How does a protein get a grip on a helix that is partly greasy and partly polar? That is the problem posed by this site on a DNA-binding helix-turn-helix protein from Clostridium. Methionine, alanine and leucine lie among tyrosines and charged side chains, so a binder has to cover nonpolar surface without stranding groups that would rather be in water.

The target sequence: MEILTLGEKIKRRRKELDMTLKDLAADRITPGQISLVESGRSNPSMDLLEYLAGALKTSTEYLMESEETQAEKICMYYEQMAEAYILTEDYITAEKYIENAMFYAEKYNLEYRKAKNLHLRATIHKRKR

The starting binder, a nanobody: QVQLVESGGGLVQAGGSLRLSCAASGYTSSIAAMGWFRQAPGKEREGVAAMKLGNDKRLYADSVKGRFTISRDKGKNTVYLQMDSLKPEDTATYYCAAIVIISPDDPYLQWGQGTQVTVSS

Predicted structure:
Amino acid sequence: MEILTLGEKIKRRRKELDMTLKDLAADRITPGQISLVESGRSNPSMDLLEYLAGALKTSTEYLMESEETQAEKICMYYEQMAEAYILTEDYITAEKYIENAMFYAEKYNLEYRKAKNLHLRATIHKRKR
Amino acid sequence: QVQLVESGGGLVQAGGSLRLSCAASGYTSSIAAMGWFRQAPGKEREGVAAMKLGNDKRLYADSVKGRFTISRDKGKNTVYLQMDSLKPEDTATYYCAAIVIISPDDPYLQWGQGTQVTVSS
């Protein structure tokens, strides 16, 4: 799983659709301006963002999603894996997923996710007894 | 591509019973375990019961031990959750889940869409 900036999301999606900067810019904007947006040197207006989402066959919600929200989703994915492995008594695998979730929770200072993962660790130690 | 379809939820009086079913389809030979989680409003999702498909080992959360039974249909990739002596605190959306292993380095968790269980007092 990967956390992307707005510009990185635009560039990746453009390349997935096999579009050049000129293709994405069309007659709406310049290829140079698209390049500045993709590199994070220019912040698009909401109107430009709506155009880009349409042209890239995606949503403004996806493009605008923060790195913290992406990290929270990644944490929750790893927590679900850990919970499944706790239930099946595979504590070694569960602890590896907790470690992965905690990495993102600490890096992005996600306090609720940190607390949840500490609780999952405690659950493992209790069940091992 | 594993797909899970739950059924059997509903409204029941305290002390009553329900039986949930979860049918798996697609690459079912890659399923290592199937089980049930639940989520009550305002609470985090919690594990309820699981079955390891390799050895049919059955595992339960402490809160449901003795009241709930997980089982499977040997000829099909369907697991069941028999829920007896139901309590209002068992009210939740129940999700089927499967641990899917296509390769040792790439396990994933497949979820069903959930079925509502409501236990009235």
């Amino acid at each position: 799983m990967e956390i992307l900036t707005l510009g990185e999301k635009i560039k990746r999606r453009r390349k997935e659709l096999d579009m050049t900067l000129k293709d994405l810019a069309a007659d709406r904007i310049t290829p140079g301006q698209i390049s500045l947006v993709e590199s994070g040197r220019s912040n698009p207006s909401m109107d430009l963002l709506e155009y880009l989402a349409g042209a890239l066959k995606t949503s403004t919600e996806y493009l605008m999603e923060s790195e913290e929200t992406q990290a929270e989703k990644i944490c929750m994915y790893y927590e679900q894996m850990a919970e499944a492995y706790i239930l099946t008594e595979d504590y070694i695998t569960a602890e590896k997923y907790i470690e992965n979730a905690m990495f993102y929770a600490e890096k992005y200072n996600l306090e609720y996710r940190k607390a949840k993962n500490l609780h999952l660790r405690a659950t493992i130690h209790k069940r091992k007894r | 591509q594993v797909q899970l379809v739950e059924s059997g939820g509903g409204l029941v009086q305290a002390g009553g019973s329900l039986r949930l079913s979860c049918a798996a389809s697609g690459y079912t030979s890659s399923i290592a375990a199937m089980g049930w989680f639940r989520q009550a409003p305002g609470k985090e999702r919690e594990g309820v019961a699981a079955m390891k498909l390799g050895n049919d080992k059955r595992l339960y959360a402490d809160s449901v031990k003795g009241r709930f039974t997980i089982s499977r249909d040997k000829g099909k990739n369907t697991v069941y959750l028999q829920m007896d002596s139901l309590k209002p605190e068992d009210t939740a959306t129940y999700y089927c889940a499967a641990i899917v292993i296509i390769s040792p380095d790439d396990p994933y968790l497949q979820w069903g869409q959930g079925t509502q269980v409501t236990v009235s007092s």

All structures and outcomes here come from computation, and none from experiment. Residues are numbered sequentially along each chain, not by an antibody scheme.

At the start, the binder's framework residues Phe37 and Trp111, with Ile99 and Leu109 of the CDR3 loop, lie along the target helix between Gln80 and Leu87. The CDR2 loop meets target Leu87, Thr88 and Glu89, while framework Glu44 pairs with target Arg113 and Lys116. Each design is built on and compared with the reference, the best design so far.

## Design 1

Q: What happens with lysine in place of Ala50 and glycine in place of Tyr108 in the binder?

A: The predicted loss is large. Ala50 in CDR2 rests against target Leu87, while Tyr108 in CDR3 only grazes target Tyr77 and Met81. The variant has no reliable placement, perhaps because a long, charged lysine fits poorly against leucine.

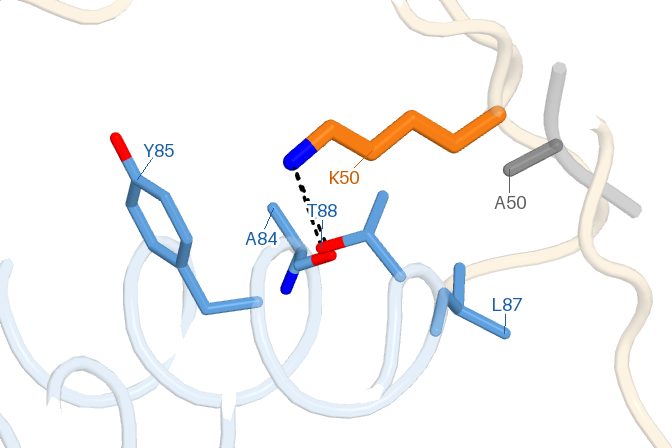
Lysine in place of Ala50 near target Ala84, Tyr85, Leu87 and Thr88, with the old side chain gray, the new one orange and target residues blue. Dashes in these pictures mark polar contacts in a single prediction; only those that persist from model to model count as bonds in the text.

## Design 2

Q: What about serine in place of Lys57, valine in place of Ile101 and phenylalanine in place of Leu109?

A: This is computed to be very unfavorable. Serine cannot keep Lys57's salt bridge to target Glu89, and phenylalanine may crowd Leu109's spot against target Gln80, Met81 and Ala84. Ile101 has no steady contact to lose. Without a dependable model, the cause stays open.

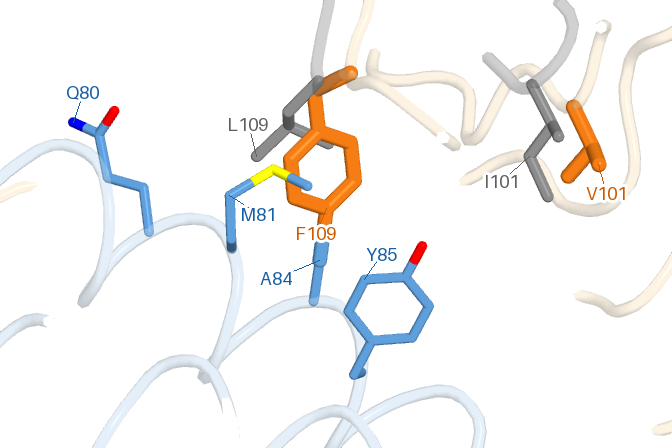
Phenylalanine in place of Leu109 and valine in place of Ile101, near target Gln80, Met81 and Tyr85.

## Design 3

Q: How do tyrosine in place of Lys52, threonine in place of Ile99 and phenylalanine in place of Leu109 fare?

A: They are expected to reduce affinity sharply, and no convincing complex emerges. In the reference, Lys52 hydrogen-bonds to the backbone of target Thr88, and Ile99 covers target Ala84 and Tyr85. A small, polar threonine may cover them less well.

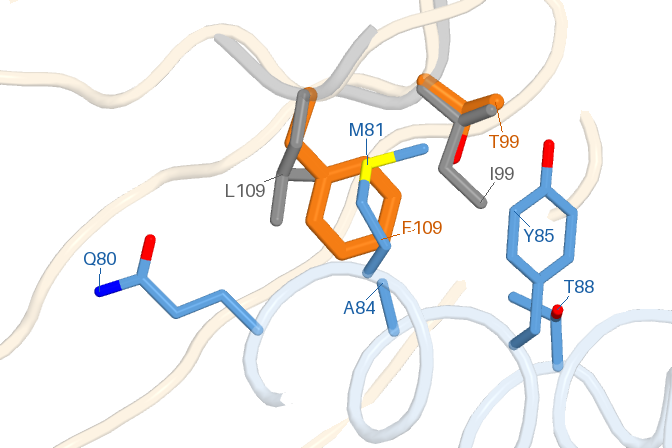
Phenylalanine in place of Leu109 and threonine in place of Ile99, overlaid on the reference pose near target Met81, Ala84 and Tyr85.

## Design 4

Q: What comes of tyrosine in place of both Ala50 and Lys57, with tryptophan in place of Pro107?

A: The modelled interaction gets much weaker. Large rings replace a small contact with target Leu87, the bridge to target Glu89, and a CDR3 proline that skims target Tyr77, Met81, Tyr85 and Tyr97. Crowding is plausible, though the new geometry is uncertain.

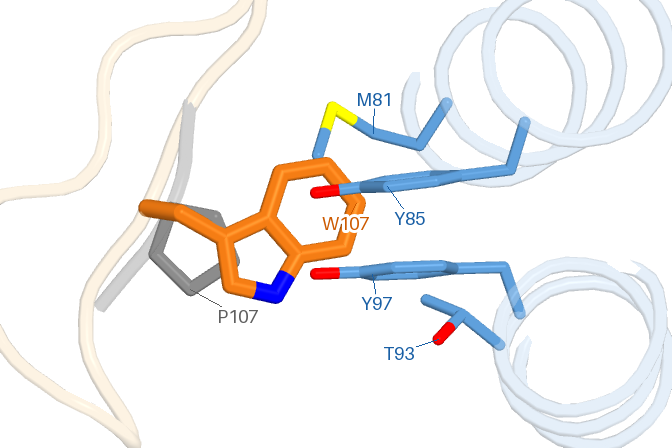
Tryptophan in place of Pro107, overlaid on the reference pose near target Met81, Tyr85 and Tyr97.

## Design 5

Q: And tyrosine in place of both Lys52 and Pro107, with phenylalanine in place of Tyr108?

A: This gives a large predicted loss, with no trustworthy arrangement. The lysine that bonds to target Thr88 is gone, and a ring may be too bulky for proline's position. The starting design remains the reference.

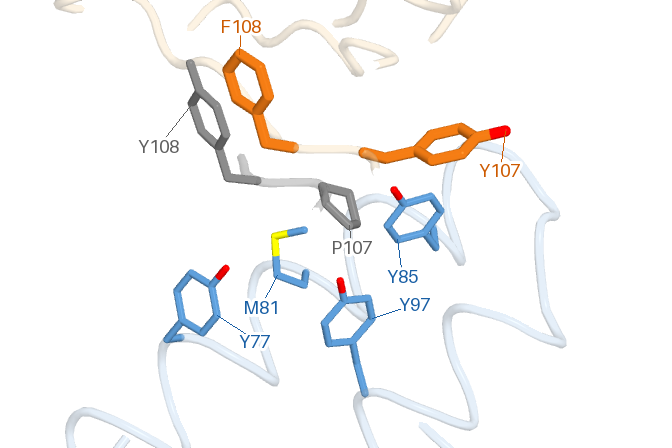
Tyrosine in place of Pro107 and phenylalanine in place of Tyr108, near target Tyr77, Met81, Tyr85 and Tyr97.

## Design 6

Q: What do glutamine in place of Ile101 and glutamate in place of Pro107 do?

A: They are computed to be favorable, and both enter the reference. Where proline only skims, Glu107 lies against target Met81, Tyr85 and Tyr97, hydrogen-bonds to both tyrosines, and bonds through backbone to target Tyr77. Gln101 adds a hydrogen bond to target Tyr85.

Tyrosine hydroxyls are good donors to a carboxylate, which probably contributes. Elsewhere, binder Arg45 gains a salt bridge to target Glu83, while those to target Arg113 and Glu89 lapse.

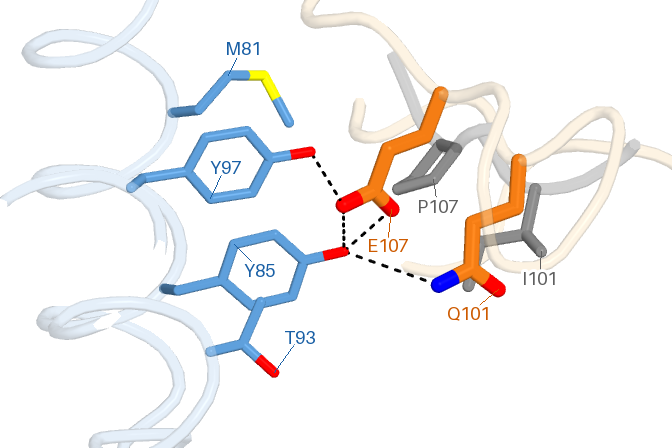
Glutamate in place of Pro107 and glutamine in place of Ile101, near target Met81, Tyr85 and Tyr97.

## Design 7

Q: What follows from asparagine in place of Lys52 and leucine in place of Ile99?

A: The modelled interaction gets weaker. Asn52, apparently too short, loses lysine's hold on target Thr88. Leu99 keeps target Tyr85 but trades Ala84 for Met81, and binder Arg45 loses its salt bridge.

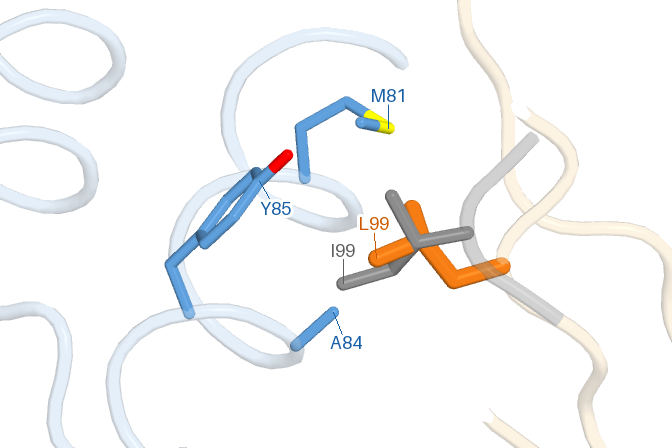
Leucine in place of Ile99, near target Met81, Ala84 and Tyr85.

## Design 8

Q: How about glutamine in place of Leu59, with phenylalanine in place of both Glu107 and Tyr108?

A: Affinity is expected to fall steeply. Phe107 touches target Tyr85 but cannot make glutamate's hydrogen bonds, a likely cost. Gln59 gains hydrogen bonds to target Glu89 and Arg127, evidently not enough to compensate, and Phe108 stays peripheral.

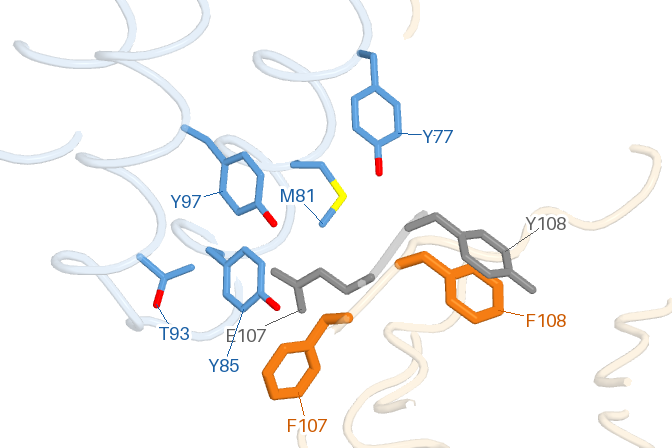
Phenylalanine in place of Glu107 and Tyr108, near target Tyr77, Met81, Tyr85 and Tyr97.

## Design 9

Q: What happens with asparagine in place of Lys57, proline in place of Ile99 and threonine in place of Leu109?

A: A large loss is predicted, and the binder finds no clear position. Lys57 now hardly reaches target Glu89, so suspicion falls on removing the hydrophobic cover over target Gln80, Ala84 and Tyr85. Proline may also distort CDR3.

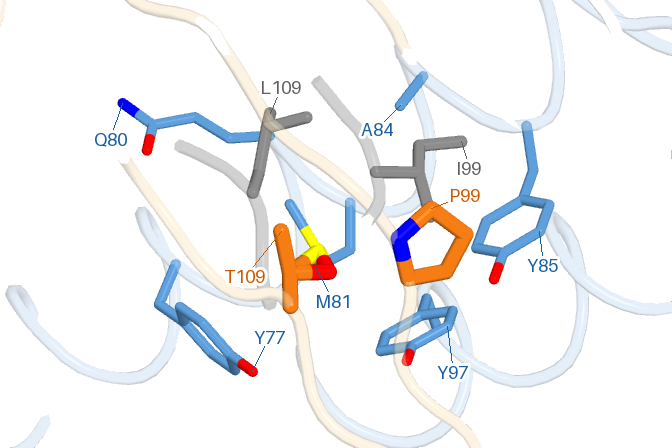
Threonine in place of Leu109 and proline in place of Ile99, near target Gln80, Met81, Ala84 and Tyr85.

## Design 10

Q: What about glycine in place of Ala50, arginine in place of Lys57 and phenylalanine in place of Tyr108?

A: This is a predicted gain, and all three carry forward. Arg57 restores the salt bridge to target Glu89, plausibly through its long reach and broad charged tip. Gly50 eases off target Leu87, and Phe108 remains marginal. The framework contacts shift too: binder Glu44 regains target Arg113 but nears the like-charged Glu79, and binder Gly47 takes over from Arg45 at target Glu83.

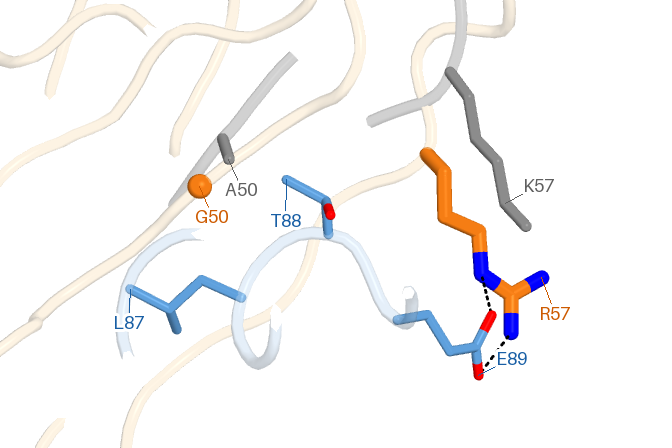
Glycine in place of Ala50 and arginine in place of Lys57, near target Leu87, Thr88 and Glu89.

## Design 11

Q: How do tyrosine in place of Gly50, lysine in place of Arg57 and methionine in place of Glu107 fare?

A: They are computed to be strongly unfavorable, leaving no credible complex. Methionine cannot reproduce glutamate's bonds to target Tyr85 and Tyr97, tyrosine may collide with target Leu87, and lysine may hold target Glu89 less well.

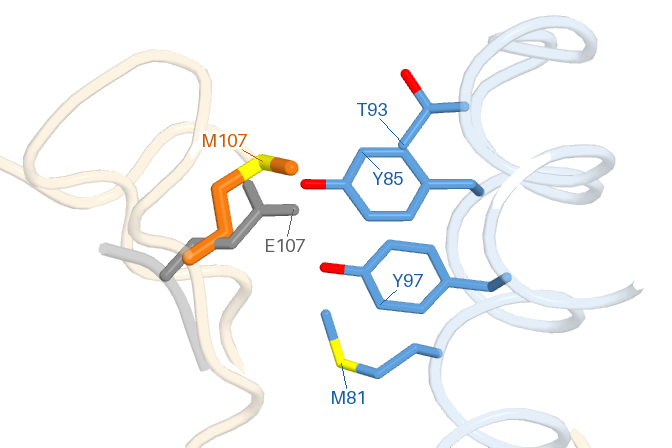
Methionine in place of Glu107, near target Met81, Tyr85 and Tyr97.

## Design 12

Q: What comes of glycine in place of Ser29, tyrosine in place of Ala33 and valine in place of Ile99?

A: The modelled interaction gets stronger, making this the reference. In CDR1, Ala33 only brushes target Thr88, whereas Tyr33 spreads over Ala84, Leu87 and Thr88, probably filling unused space. Val99 sits on target Met81 and Tyr85, and position 29 stays out of contact. Binder Ala32 now meets target Tyr85 and binder Asp62 pairs with target Arg127, though Gln101 loses its hydrogen bond.

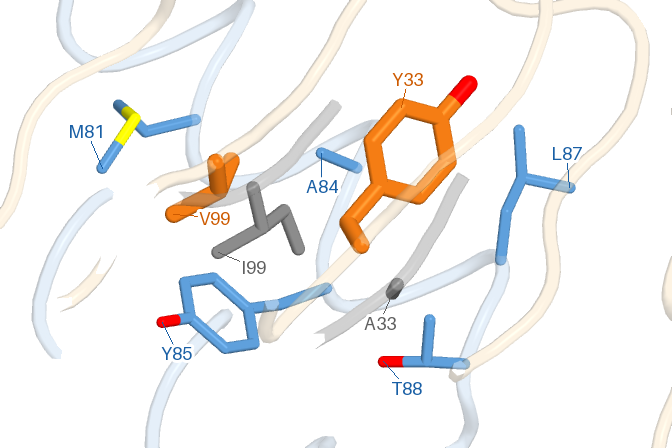
Valine in place of Ile99 and tyrosine in place of Ala33, near target Met81, Ala84, Tyr85, Leu87 and Thr88.

## Design 13

Q: And serine in place of Tyr33, isoleucine in place of Leu59 and asparagine in place of Phe108?

A: The predicted loss is large. Ser33 gives up target Ala84 and Leu87 and scarcely reaches Thr88. Ile59 retains leucine's partners and position 108 stays marginal, so the missing ring is the likeliest cause.

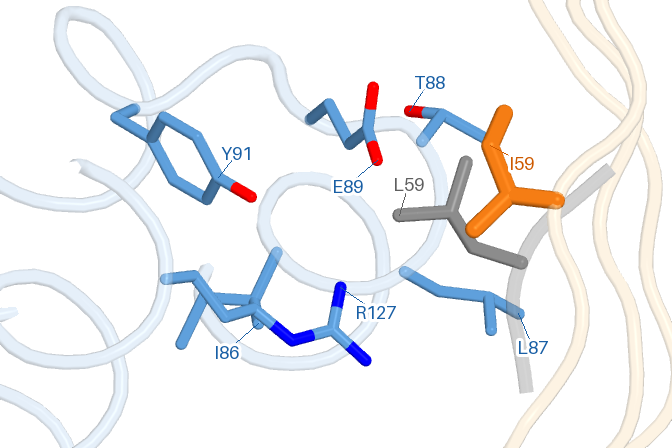
Isoleucine in place of Leu59, near target Leu87, Thr88 and Glu89.

## Design 14

Q: What about tyrosine in place of both Ala32 and Glu107, with leucine in place of Arg57?

A: This is expected to reduce affinity. Tyr32 meets target Tyr85 as alanine does. Leu57 touches target Thr88 and Glu89 without a salt bridge, and Tyr107 merely grazes the tyrosines that glutamate bonds to. Bulk seems a poor substitute for polar pairing here.

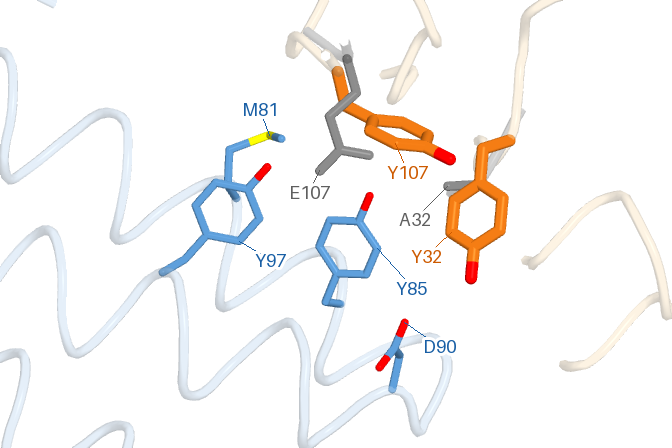
Tyrosine in place of Glu107 and Ala32, near target Met81, Tyr85 and Tyr97.

## Design 15

Q: What do phenylalanine in place of Tyr33, methionine in place of Leu59 and tryptophan in place of Val99 do?

A: The modelled interaction gets far weaker, and the placement is unresolved. The first two replacements, both beside target Leu87, are conservative. Tryptophan is the more drastic change and may not fit valine's space against target Met81 and Tyr85.

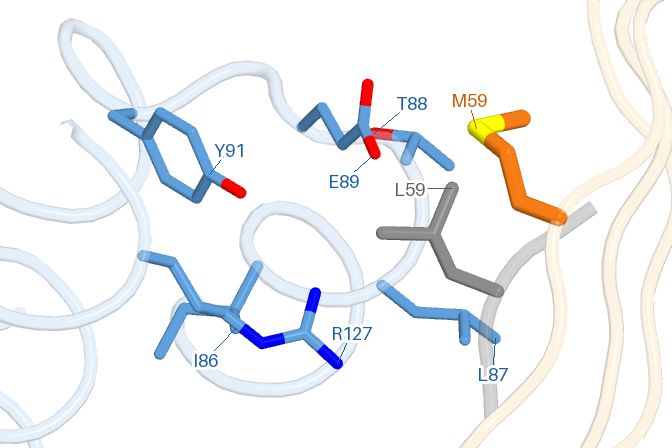
Methionine in place of Leu59, near target Leu87, Thr88 and Glu89.

## Design 16

Q: What follows from tryptophan in place of Leu59 and glycine in place of Leu109?

A: The pair is computed to be very unfavorable. Glycine removes the side chain covering target Gln80 and Met81, while tryptophan may overfill leucine's spot by target Leu87 and Glu89. The model is too uncertain to show new contacts.

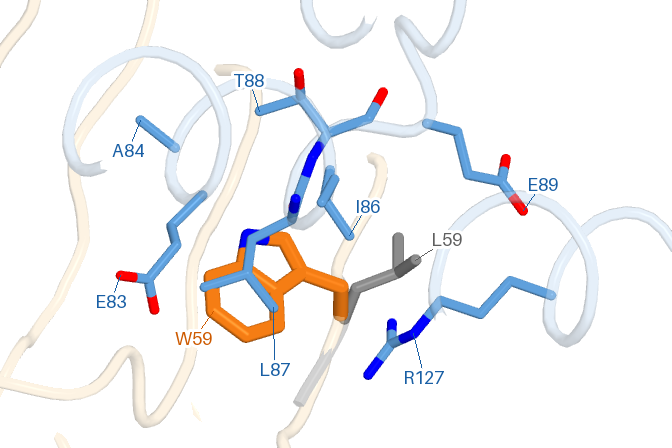
Tryptophan in place of Leu59, overlaid on the reference pose near target Leu87, Glu89 and Arg127.

## Design 17

Q: How about alanine in place of Gly50 and arginine in place of Glu107?

A: A large loss is predicted, with no settled complex. Earlier references accommodate Ala50 beside target Leu87, which points toward arginine: it offers target Tyr85 and Tyr97 a long, positive donor where they had a negative acceptor.

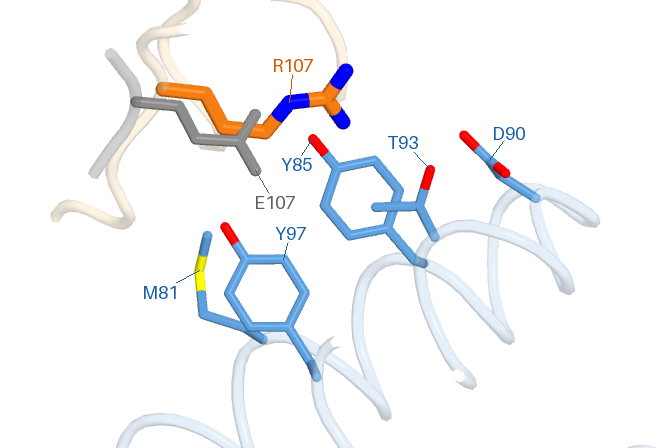
Arginine in place of Glu107, overlaid on the reference pose near target Met81, Tyr85 and Tyr97.

## Design 18

Q: What happens with alanine in place of Tyr33, isoleucine in place of Gln101 and aspartate in place of Glu107?

A: They are expected to reduce affinity greatly. The shorter Asp107 still hydrogen-bonds to target Tyr85 and Tyr97 but no longer nestles against Met81 and Tyr85. Ala33 surrenders the ring's contacts, position 101 changes little, and binder Asp62 loses target Arg127. Lost packing at both 33 and 107 may contribute.

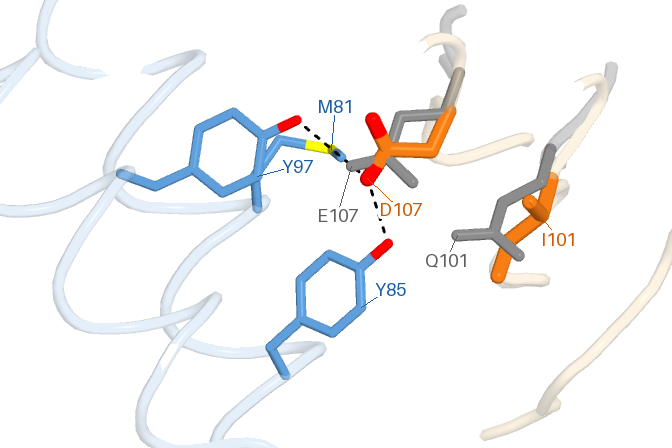
Aspartate in place of Glu107 and isoleucine in place of Gln101, near target Met81, Tyr85 and Tyr97.

## What this target wants

Design 12 is the best overall, a large predicted gain over the start with a confidently modelled interface. It combines the replacements of designs 6, 10 and 12.

Its sequence: QVQLVESGGGLVQAGGSLRLSCAASGYTGSIAYMGWFRQAPGKEREGVAGMKLGNDRRLYADSVKGRFTISRDKGKNTVYLQMDSLKPEDTATYYCAAVVQISPDDEFLQWGQGTQVTVSS

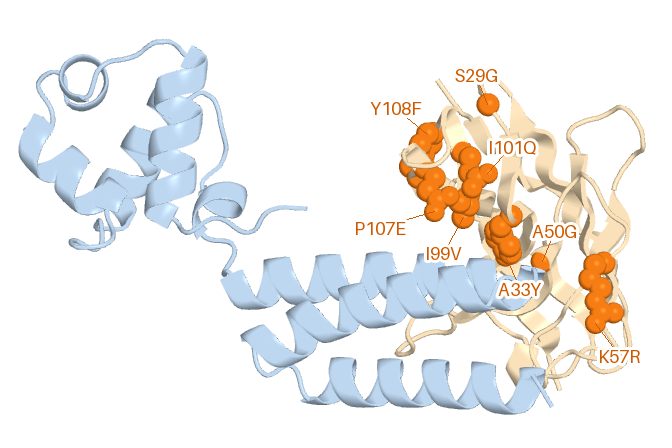
The whole final complex, with the target pale blue, the binder pale orange and side chains that differ from the start as orange spheres.

Because replacements always come in groups, individual preferences are inferences. At the center, the predictions favor well-fitted nonpolar cover: binder Tyr33 over target Ala84, Leu87 and Thr88, and moderate aliphatic side chains at binder positions 59, 99 and 109, supported by framework Phe37 and Trp111.

Around that center, they favor matched polar partners. Binder Glu107 both bonds to target Tyr85 and Tyr97 and reaches target Met81. Binder Arg57 pairs with target Glu89, and binder Lys52 rests on target Thr88. Framework Glu44 meets target Arg113 and Lys116, while framework Asp62 meets target Lys126 and Arg127.

The predictions disfavor designs that put bulk at binder position 50, place tryptophan at 59 or 99, shrink Tyr33 or Leu109, or exchange Glu107 for an aromatic, nonpolar, positive or shorter side chain.